Interviewer: The target is a bacterial protein with a polymerase nucleotidyl transferase domain.

Its sequence: MVDPTVVTVVRNYLQTLHDYGLEVRFGVVFGSWGHGKADEWSDIDLLVVSPRFDNQRNRRDVDLLWRLAARSDSRIEPIPCGERQWLEDNSSAIVEIARREGEPIHLPGQDNVVDAQNK

The starting minibinder: SRERIRAYRQVKRLVAEGTDPAETRRKVSAVFRRVAGQLSPEARAALASIDLISENLFPIKRLMLQ

In silico complex, binder last:
């Protein structure tokens, strides 16, 4: 179970991305925070799942991920992930770890997106 | 170490928020020098030549914290 304070930090970060115009489906917290072995020096490894990343990644969008992470909480390590990549790509070790061990974090009012994908 | 973690987080902020590449390079190089004694020669060489852009922040982390 991911620490509730980390969940809050991540949810606020995802909302900030949305407010700046980056369409976000959800985030996935993985790594040490994803399986309860983190301490205060651990990074928050966060997969940011967005259709914006389904094609070639735009430098501006990647810069936005990192700039807003730095402003929100310096522990956040955002990794862009396409929506199609999340559903279909089995070649990325990071994505496989996030699927297996990660905790999904949704924007307020979007909790049913993950349930729809499970069907 | 905590010193290297603090240095990396400073580099993250400088790269993510920097607008002038030359100024970003100067500031980041000062951070690298601060922790140079804790880095392998290979890591120092790689950090000296790596582009200081957001796409490279994960490779930079690996070099600074290995």

What is the site like?

Designer: The target presents two tryptophans, Trp41 and Trp66, acidic residues including Asp43, Asp45 and Glu77, and several arginines. All structures here are predicted, and the binding outcomes are computed from their interfaces, not measured. Each variant is made from the best binder so far, the template, and compared with it.

Interviewer: Binder Lys61 forms salt bridges with target Asp43 and Glu77. What does Lys61 to Thr do?

Designer: Predicted affinity is about the same, so the template stays. Threonine has no lasting target contact, but shifted contacts elsewhere may compensate.

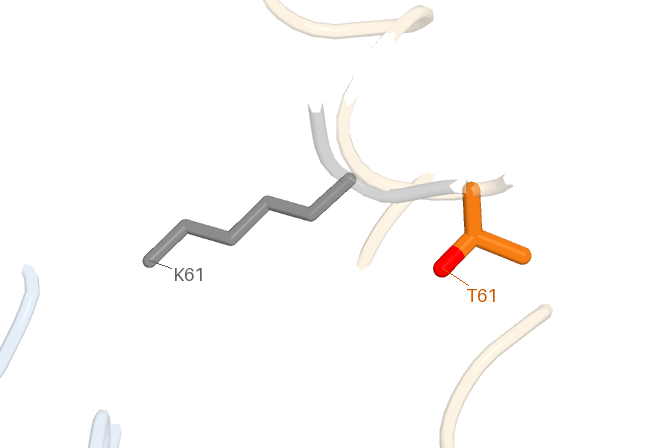
Lys61 to Thr, with the old binder overlaid on the new pose, the old side chain gray and the new orange; target residues, otherwise blue, are too distant to appear. Throughout, dashed lines are the polar contacts of just the one model drawn; the text follows the consensus of the predictions, so the two can differ.

Interviewer: And Leu57 to Met, where leucine rests against target Trp66?

Designer: The predicted effect is positive, and this becomes the template. Methionine still meets Trp66, while binder Ala16 shifts from Trp66 to target Arg67. The more flexible side chain may let the binder settle differently.

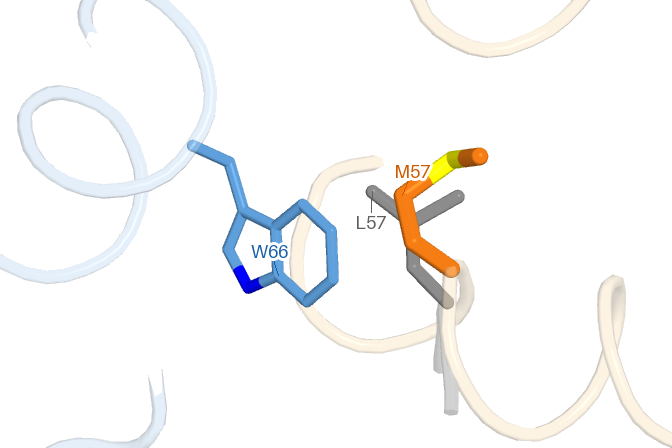
Leu57 to Met beside target Trp66.

Interviewer: What about Tyr8 to Arg, Arg9 to Lys and Glu17 to Ala? Tyr8 hydrogen-bonds to target Glu77, Arg9 contacts target Trp41, Asp43 and Arg75, and Glu17 grazes target Arg67.

Designer: This variant is predicted to bind far worse and is dropped. It has no reliable pose. Disrupted hydrogen bonding is plausible, but no single mutation can be blamed.

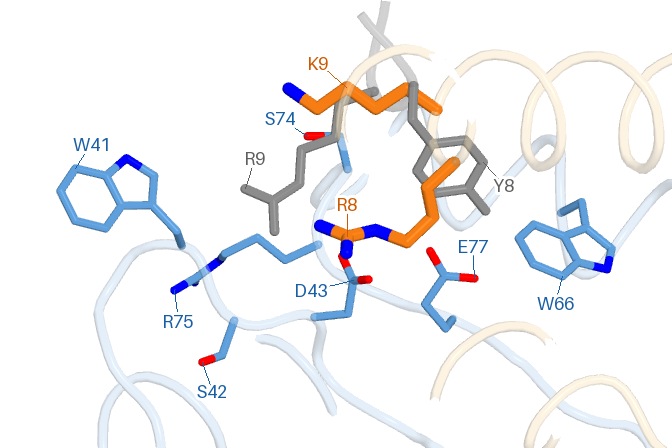
Tyr8 to Arg and Arg9 to Lys near target Trp41, Asp43, Arg75 and Glu77.

Interviewer: How does Lys61 to His fare, facing target Asp43 and Glu77?

Designer: Predicted affinity is lower, so lysine stays. The pose is uncertain. Since threonine is tolerated, lost charge alone cannot explain this; perhaps the ring fits poorly.

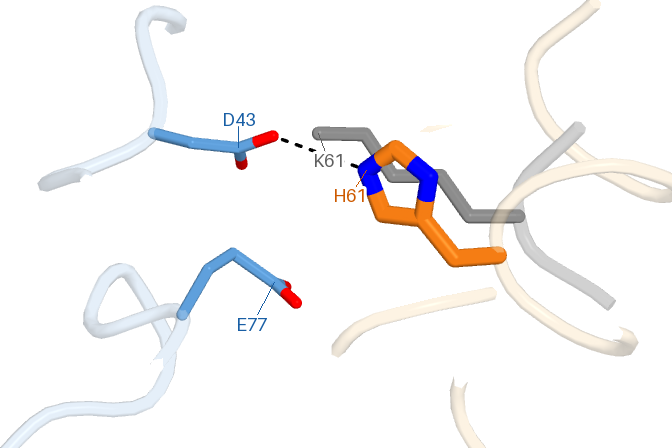
Lys61 to His with target Asp43 and Glu77.

Interviewer: Binder Glu17 and Gly18 both brush target Arg67. What of Glu17 to Lys with Gly18 to Ala?

Designer: The pair is disfavored by the calculation and discarded. With no dependable pose, reasons are tentative: lysine might repel Arg67, or the binder's loop might need glycine's flexibility.

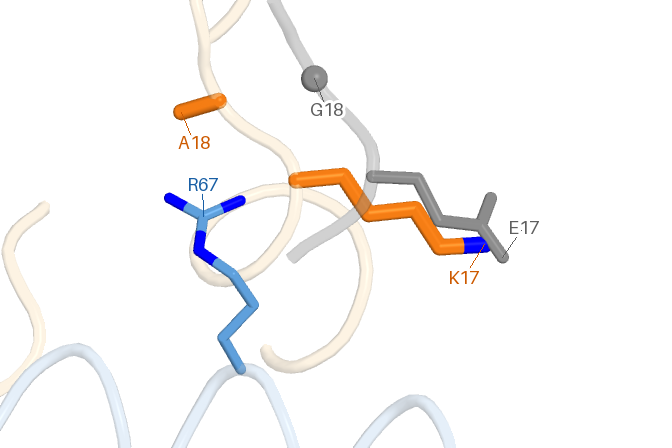
Glu17 to Lys and Gly18 to Ala near target Arg67.

Interviewer: Take Ile5 to Lys with Gly37 to Val. Ile5 lies against target Trp41, while Gly37 has no regular target partner.

Designer: The predicted effect is negative, and neither is kept. The binder's placement is unclear. Lysine may spoil a hydrophobic contact, or valine may disturb the binder's second helix.

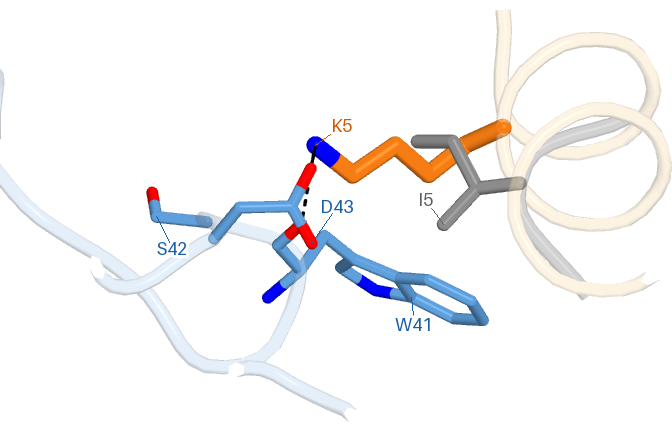
Ile5 to Lys beside target Trp41, Ser42 and Asp43.

Interviewer: And Arg13 to Glu with Lys61 to Glu? Arg13 skims target Ala70 and Ser74, and Lys61 pairs with target Asp43 and Glu77.

Designer: Predicted affinity is far lower, so the template stands. No trustworthy pose emerges. Glu61 would probably repel the target's acids, although Glu13 may contribute too.

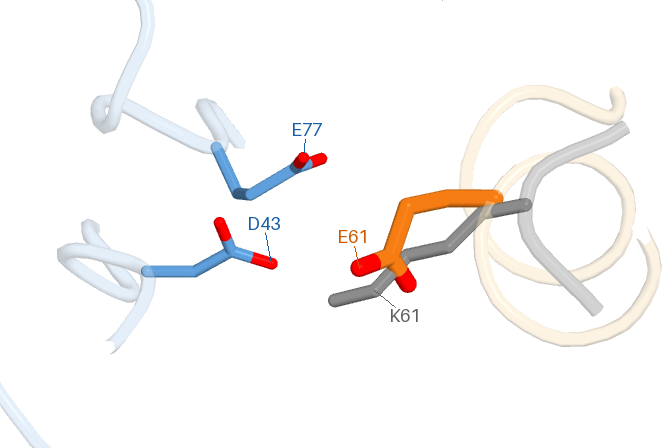
Lys61 to Glu with target Asp43 and Glu77.

Interviewer: Binder Arg6 leans on target Trp41, and Met57 on target Trp66. What happens with Arg6 to Glu and Met57 to Leu?

Designer: The predicted effect is neutral, leaving the template unchanged. Both contacts persist, and binder Lys12 gains a salt bridge to target Asp43. Such adjustments may offset giving up methionine.

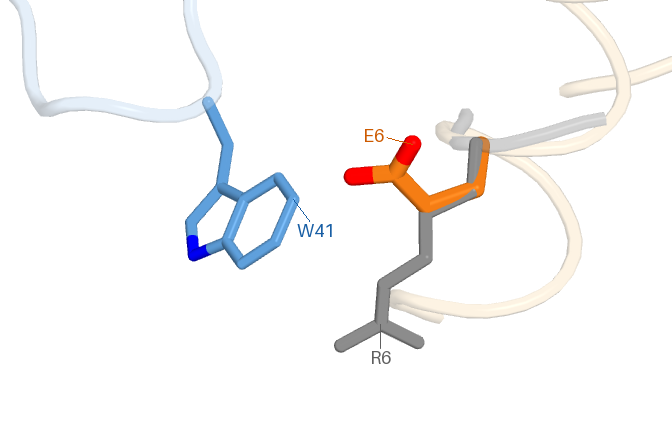
Arg6 to Glu beside target Trp41.

Interviewer: What about Lys12 to Arg? The lysine touches target Trp66, hydrogen-bonds to the Ser74 backbone and pairs with Glu77.

Designer: It is predicted to bind about equally well and is not adopted. Arginine keeps those interactions and adds a hydrogen bond to the backbone of target Ile76, apparently to little benefit.

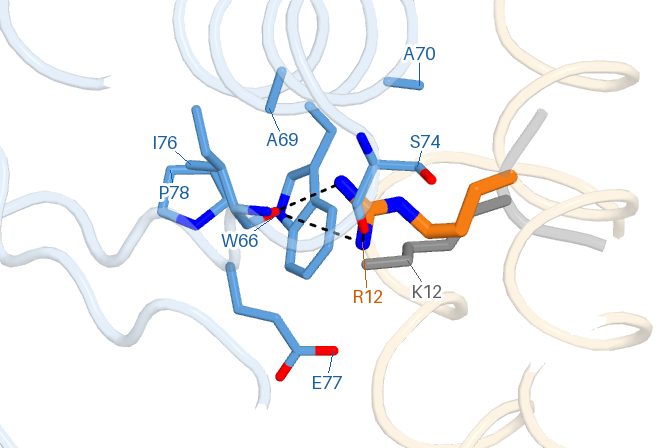
Lys12 to Arg among target Trp66, Ser74, Ile76 and Glu77.

Interviewer: And Lys12 to Ala, starting from those same contacts?

Designer: Predicted affinity hardly changes, and lysine stays. Alanine loses the polar interactions but still touches target Trp66, as binder Ala16 now does. Those interactions seem dispensable, perhaps because they barely repay the cost of displacing water.

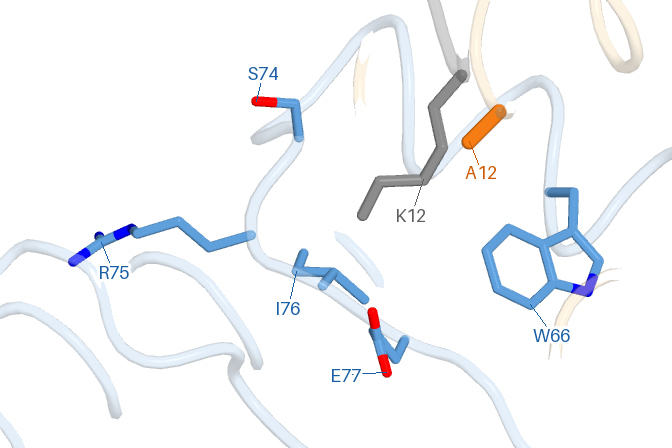
Lys12 to Ala with target Trp66, Ser74 and Glu77.

Interviewer: Neither binder Ile53 nor Phe58 consistently touches the target. What do Ile53 to Thr and Phe58 to Arg do?

Designer: Together they are favored by the calculation and enter the template. Arg58 forms salt bridges with target Asp45 and Glu77 and lies against Ile79, while Thr53 just reaches target Arg59. Charge pairing is a likely reason, though this variant cannot separate the mutations.

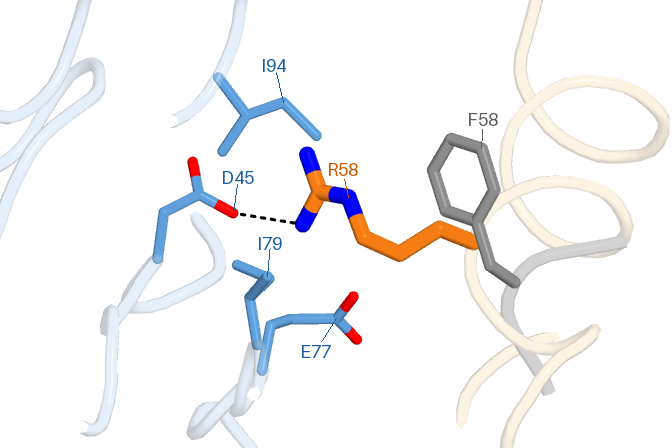
Phe58 to Arg among target Asp45, Glu77, Ile79 and Ile94.

Interviewer: Then Arg58 to Glu, at the position contacting target Asp45, Glu77 and Ile79?

Designer: That is predicted to bind worse, so arginine remains. Glutamate holds none of those contacts, and binder Ser54 loses its hydrogen bond to target Asp63. This supports a preference for positive charge at 58.

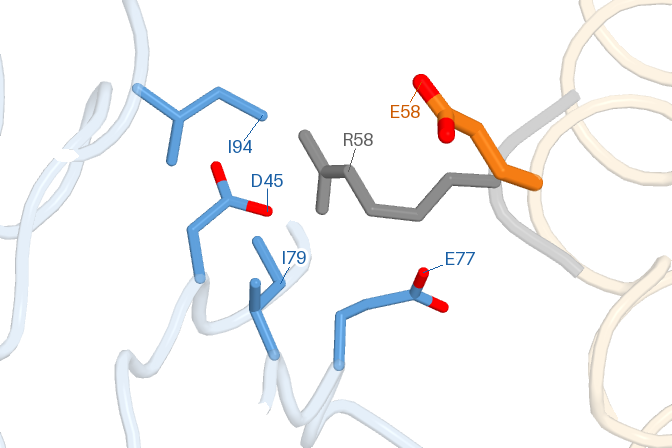
Arg58 to Glu with target Asp45, Glu77, Ile79 and Ile94.

Interviewer: Binder Glu17 now lightly touches target Arg71. How about Glu17 to Leu?

Designer: Predicted affinity is higher, and the mutation is carried forward. Leucine sits against target Ala70, whose methyl group probably suits a nonpolar neighbor better than a charged one.

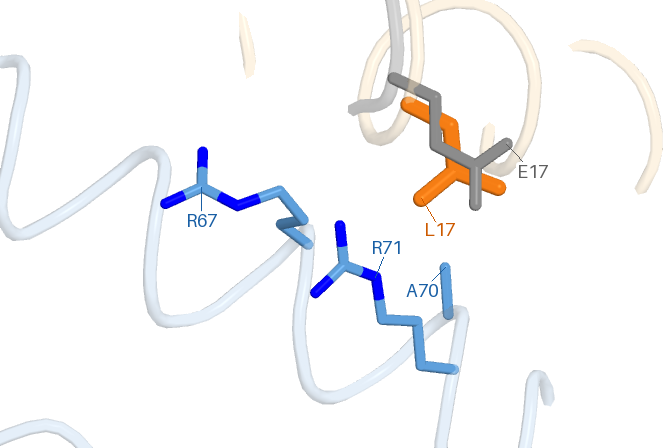
Glu17 to Leu near target Arg67, Ala70 and Arg71.

Interviewer: One helical turn away, binder Arg13 hydrogen-bonds to the backbone of target Ala70. What does Arg13 to Leu do?

Designer: This variant is predicted to bind better and becomes the template. Leucine trades the hydrogen bond for packing against target Ala70 and Ser74, plausibly forming a hydrophobic patch with binder Leu17.

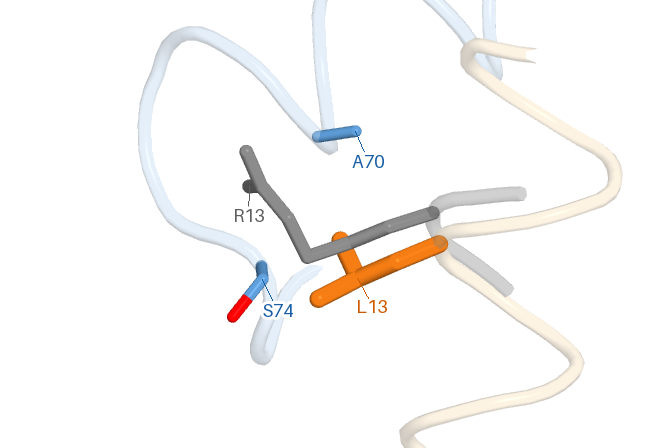
Arg13 to Leu beside target Ala70 and Ser74.

Interviewer: Consider Tyr8 to Pro, Thr53 to Asp and Lys61 to Tyr. On the target, Tyr8 bonds to Glu77, Thr53 grazes Arg59, and Lys61 pairs with Asp43 and Glu77.

Designer: The predicted effect is strongly negative, and none is kept. The pose is unresolved. Proline could break the binder's first helix and tyrosine could crowd the target's acids, but their separate effects are unknown.

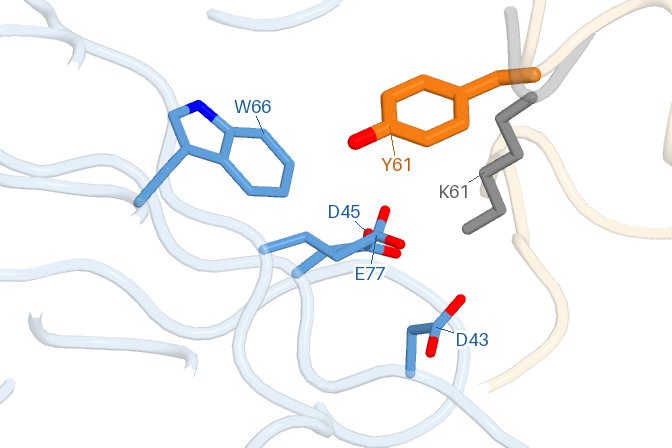
Lys61 to Tyr, overlaid on the template's pose, with target Asp43, Asp45, Trp66 and Glu77.

Interviewer: What of Leu13 to Glu, where leucine covers target Ala70 and Ser74?

Designer: It is disfavored by the calculation, so leucine stays. Glutamate makes no stable contact, consistent with this surface preferring a nonpolar partner.

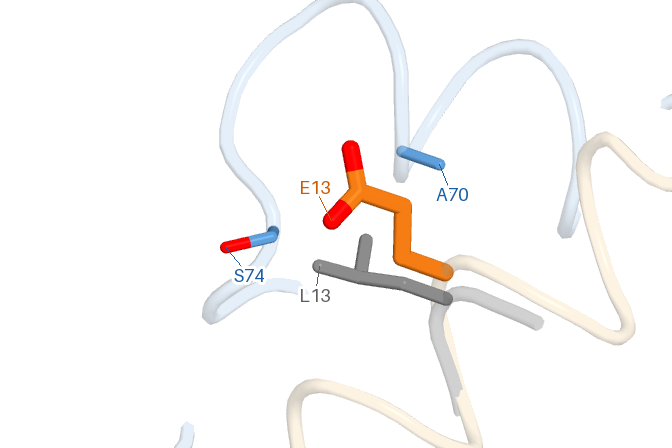
Leu13 to Glu near target Ala70 and Ser74.

Interviewer: And Tyr8 to Trp, Ala16 to Pro and Glu55 to Ser? Tyr8 bonds to target Glu77, Ala16 touches target Trp66, and Glu55 meets target Val62 near the like-charged Asp63.

Designer: Predicted affinity is higher, and all three join the template. Trp8 hydrogen-bonds to target Asp43 as well as Glu77, Pro16 touches target Trp66 and Ala70, and Ser55 only brushes Val62. Added bonding, broader packing and reduced repulsion could each contribute.

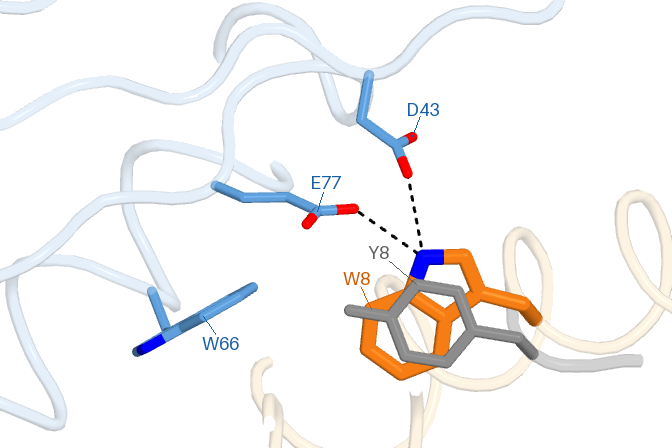
Tyr8 to Trp with target Asp43, Trp66 and Glu77.

Interviewer: Which design is best overall?

Designer: That last variant, which has a confidently modelled interface and is predicted to bind far better than the start. It carries Trp8, Leu13, Pro16, Leu17, Thr53, Ser55, Met57 and Arg58.

Its sequence: SRERIRAWRQVKLLVPLGTDPAETRRKVSAVFRRVAGQLSPEARAALASIDLTSSNMRPIKRLMLQ

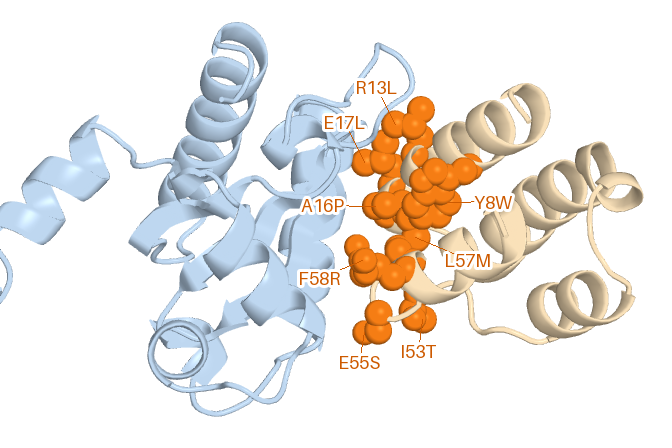
The final complex, with the target pale blue, the binder pale orange and side chains that differ from the start as orange spheres.

Interviewer: So what does this target want from a binder?

Designer: The predictions favor nonpolar side chains along the target helix bearing Trp66 and Ala70. Leucine at binder positions 13 and 17 and methionine at 57 each help as single mutations, although Leu57 does about as well when paired with Glu6. They also favor positive charge at 58, facing target Asp45.

Binder Trp8, Pro16 and Ser55 are supported only as a group. In the final model, binder Arg2, Arg6 and Arg9 lie against target Trp41, and Ser54 hydrogen-bonds to target Asp63. Binder Lys12 and Lys61 pair with target Asp43 and Glu77, yet earlier templates tolerate alanine at 12 or threonine at 61, so a modelled salt bridge need not be essential.

The predictions argue against glutamate at 13 or 58 and histidine at 61. Less certainly, because they come with other mutations, they also discourage glutamate or tyrosine at 61, proline or arginine at 8, and lysine at 5.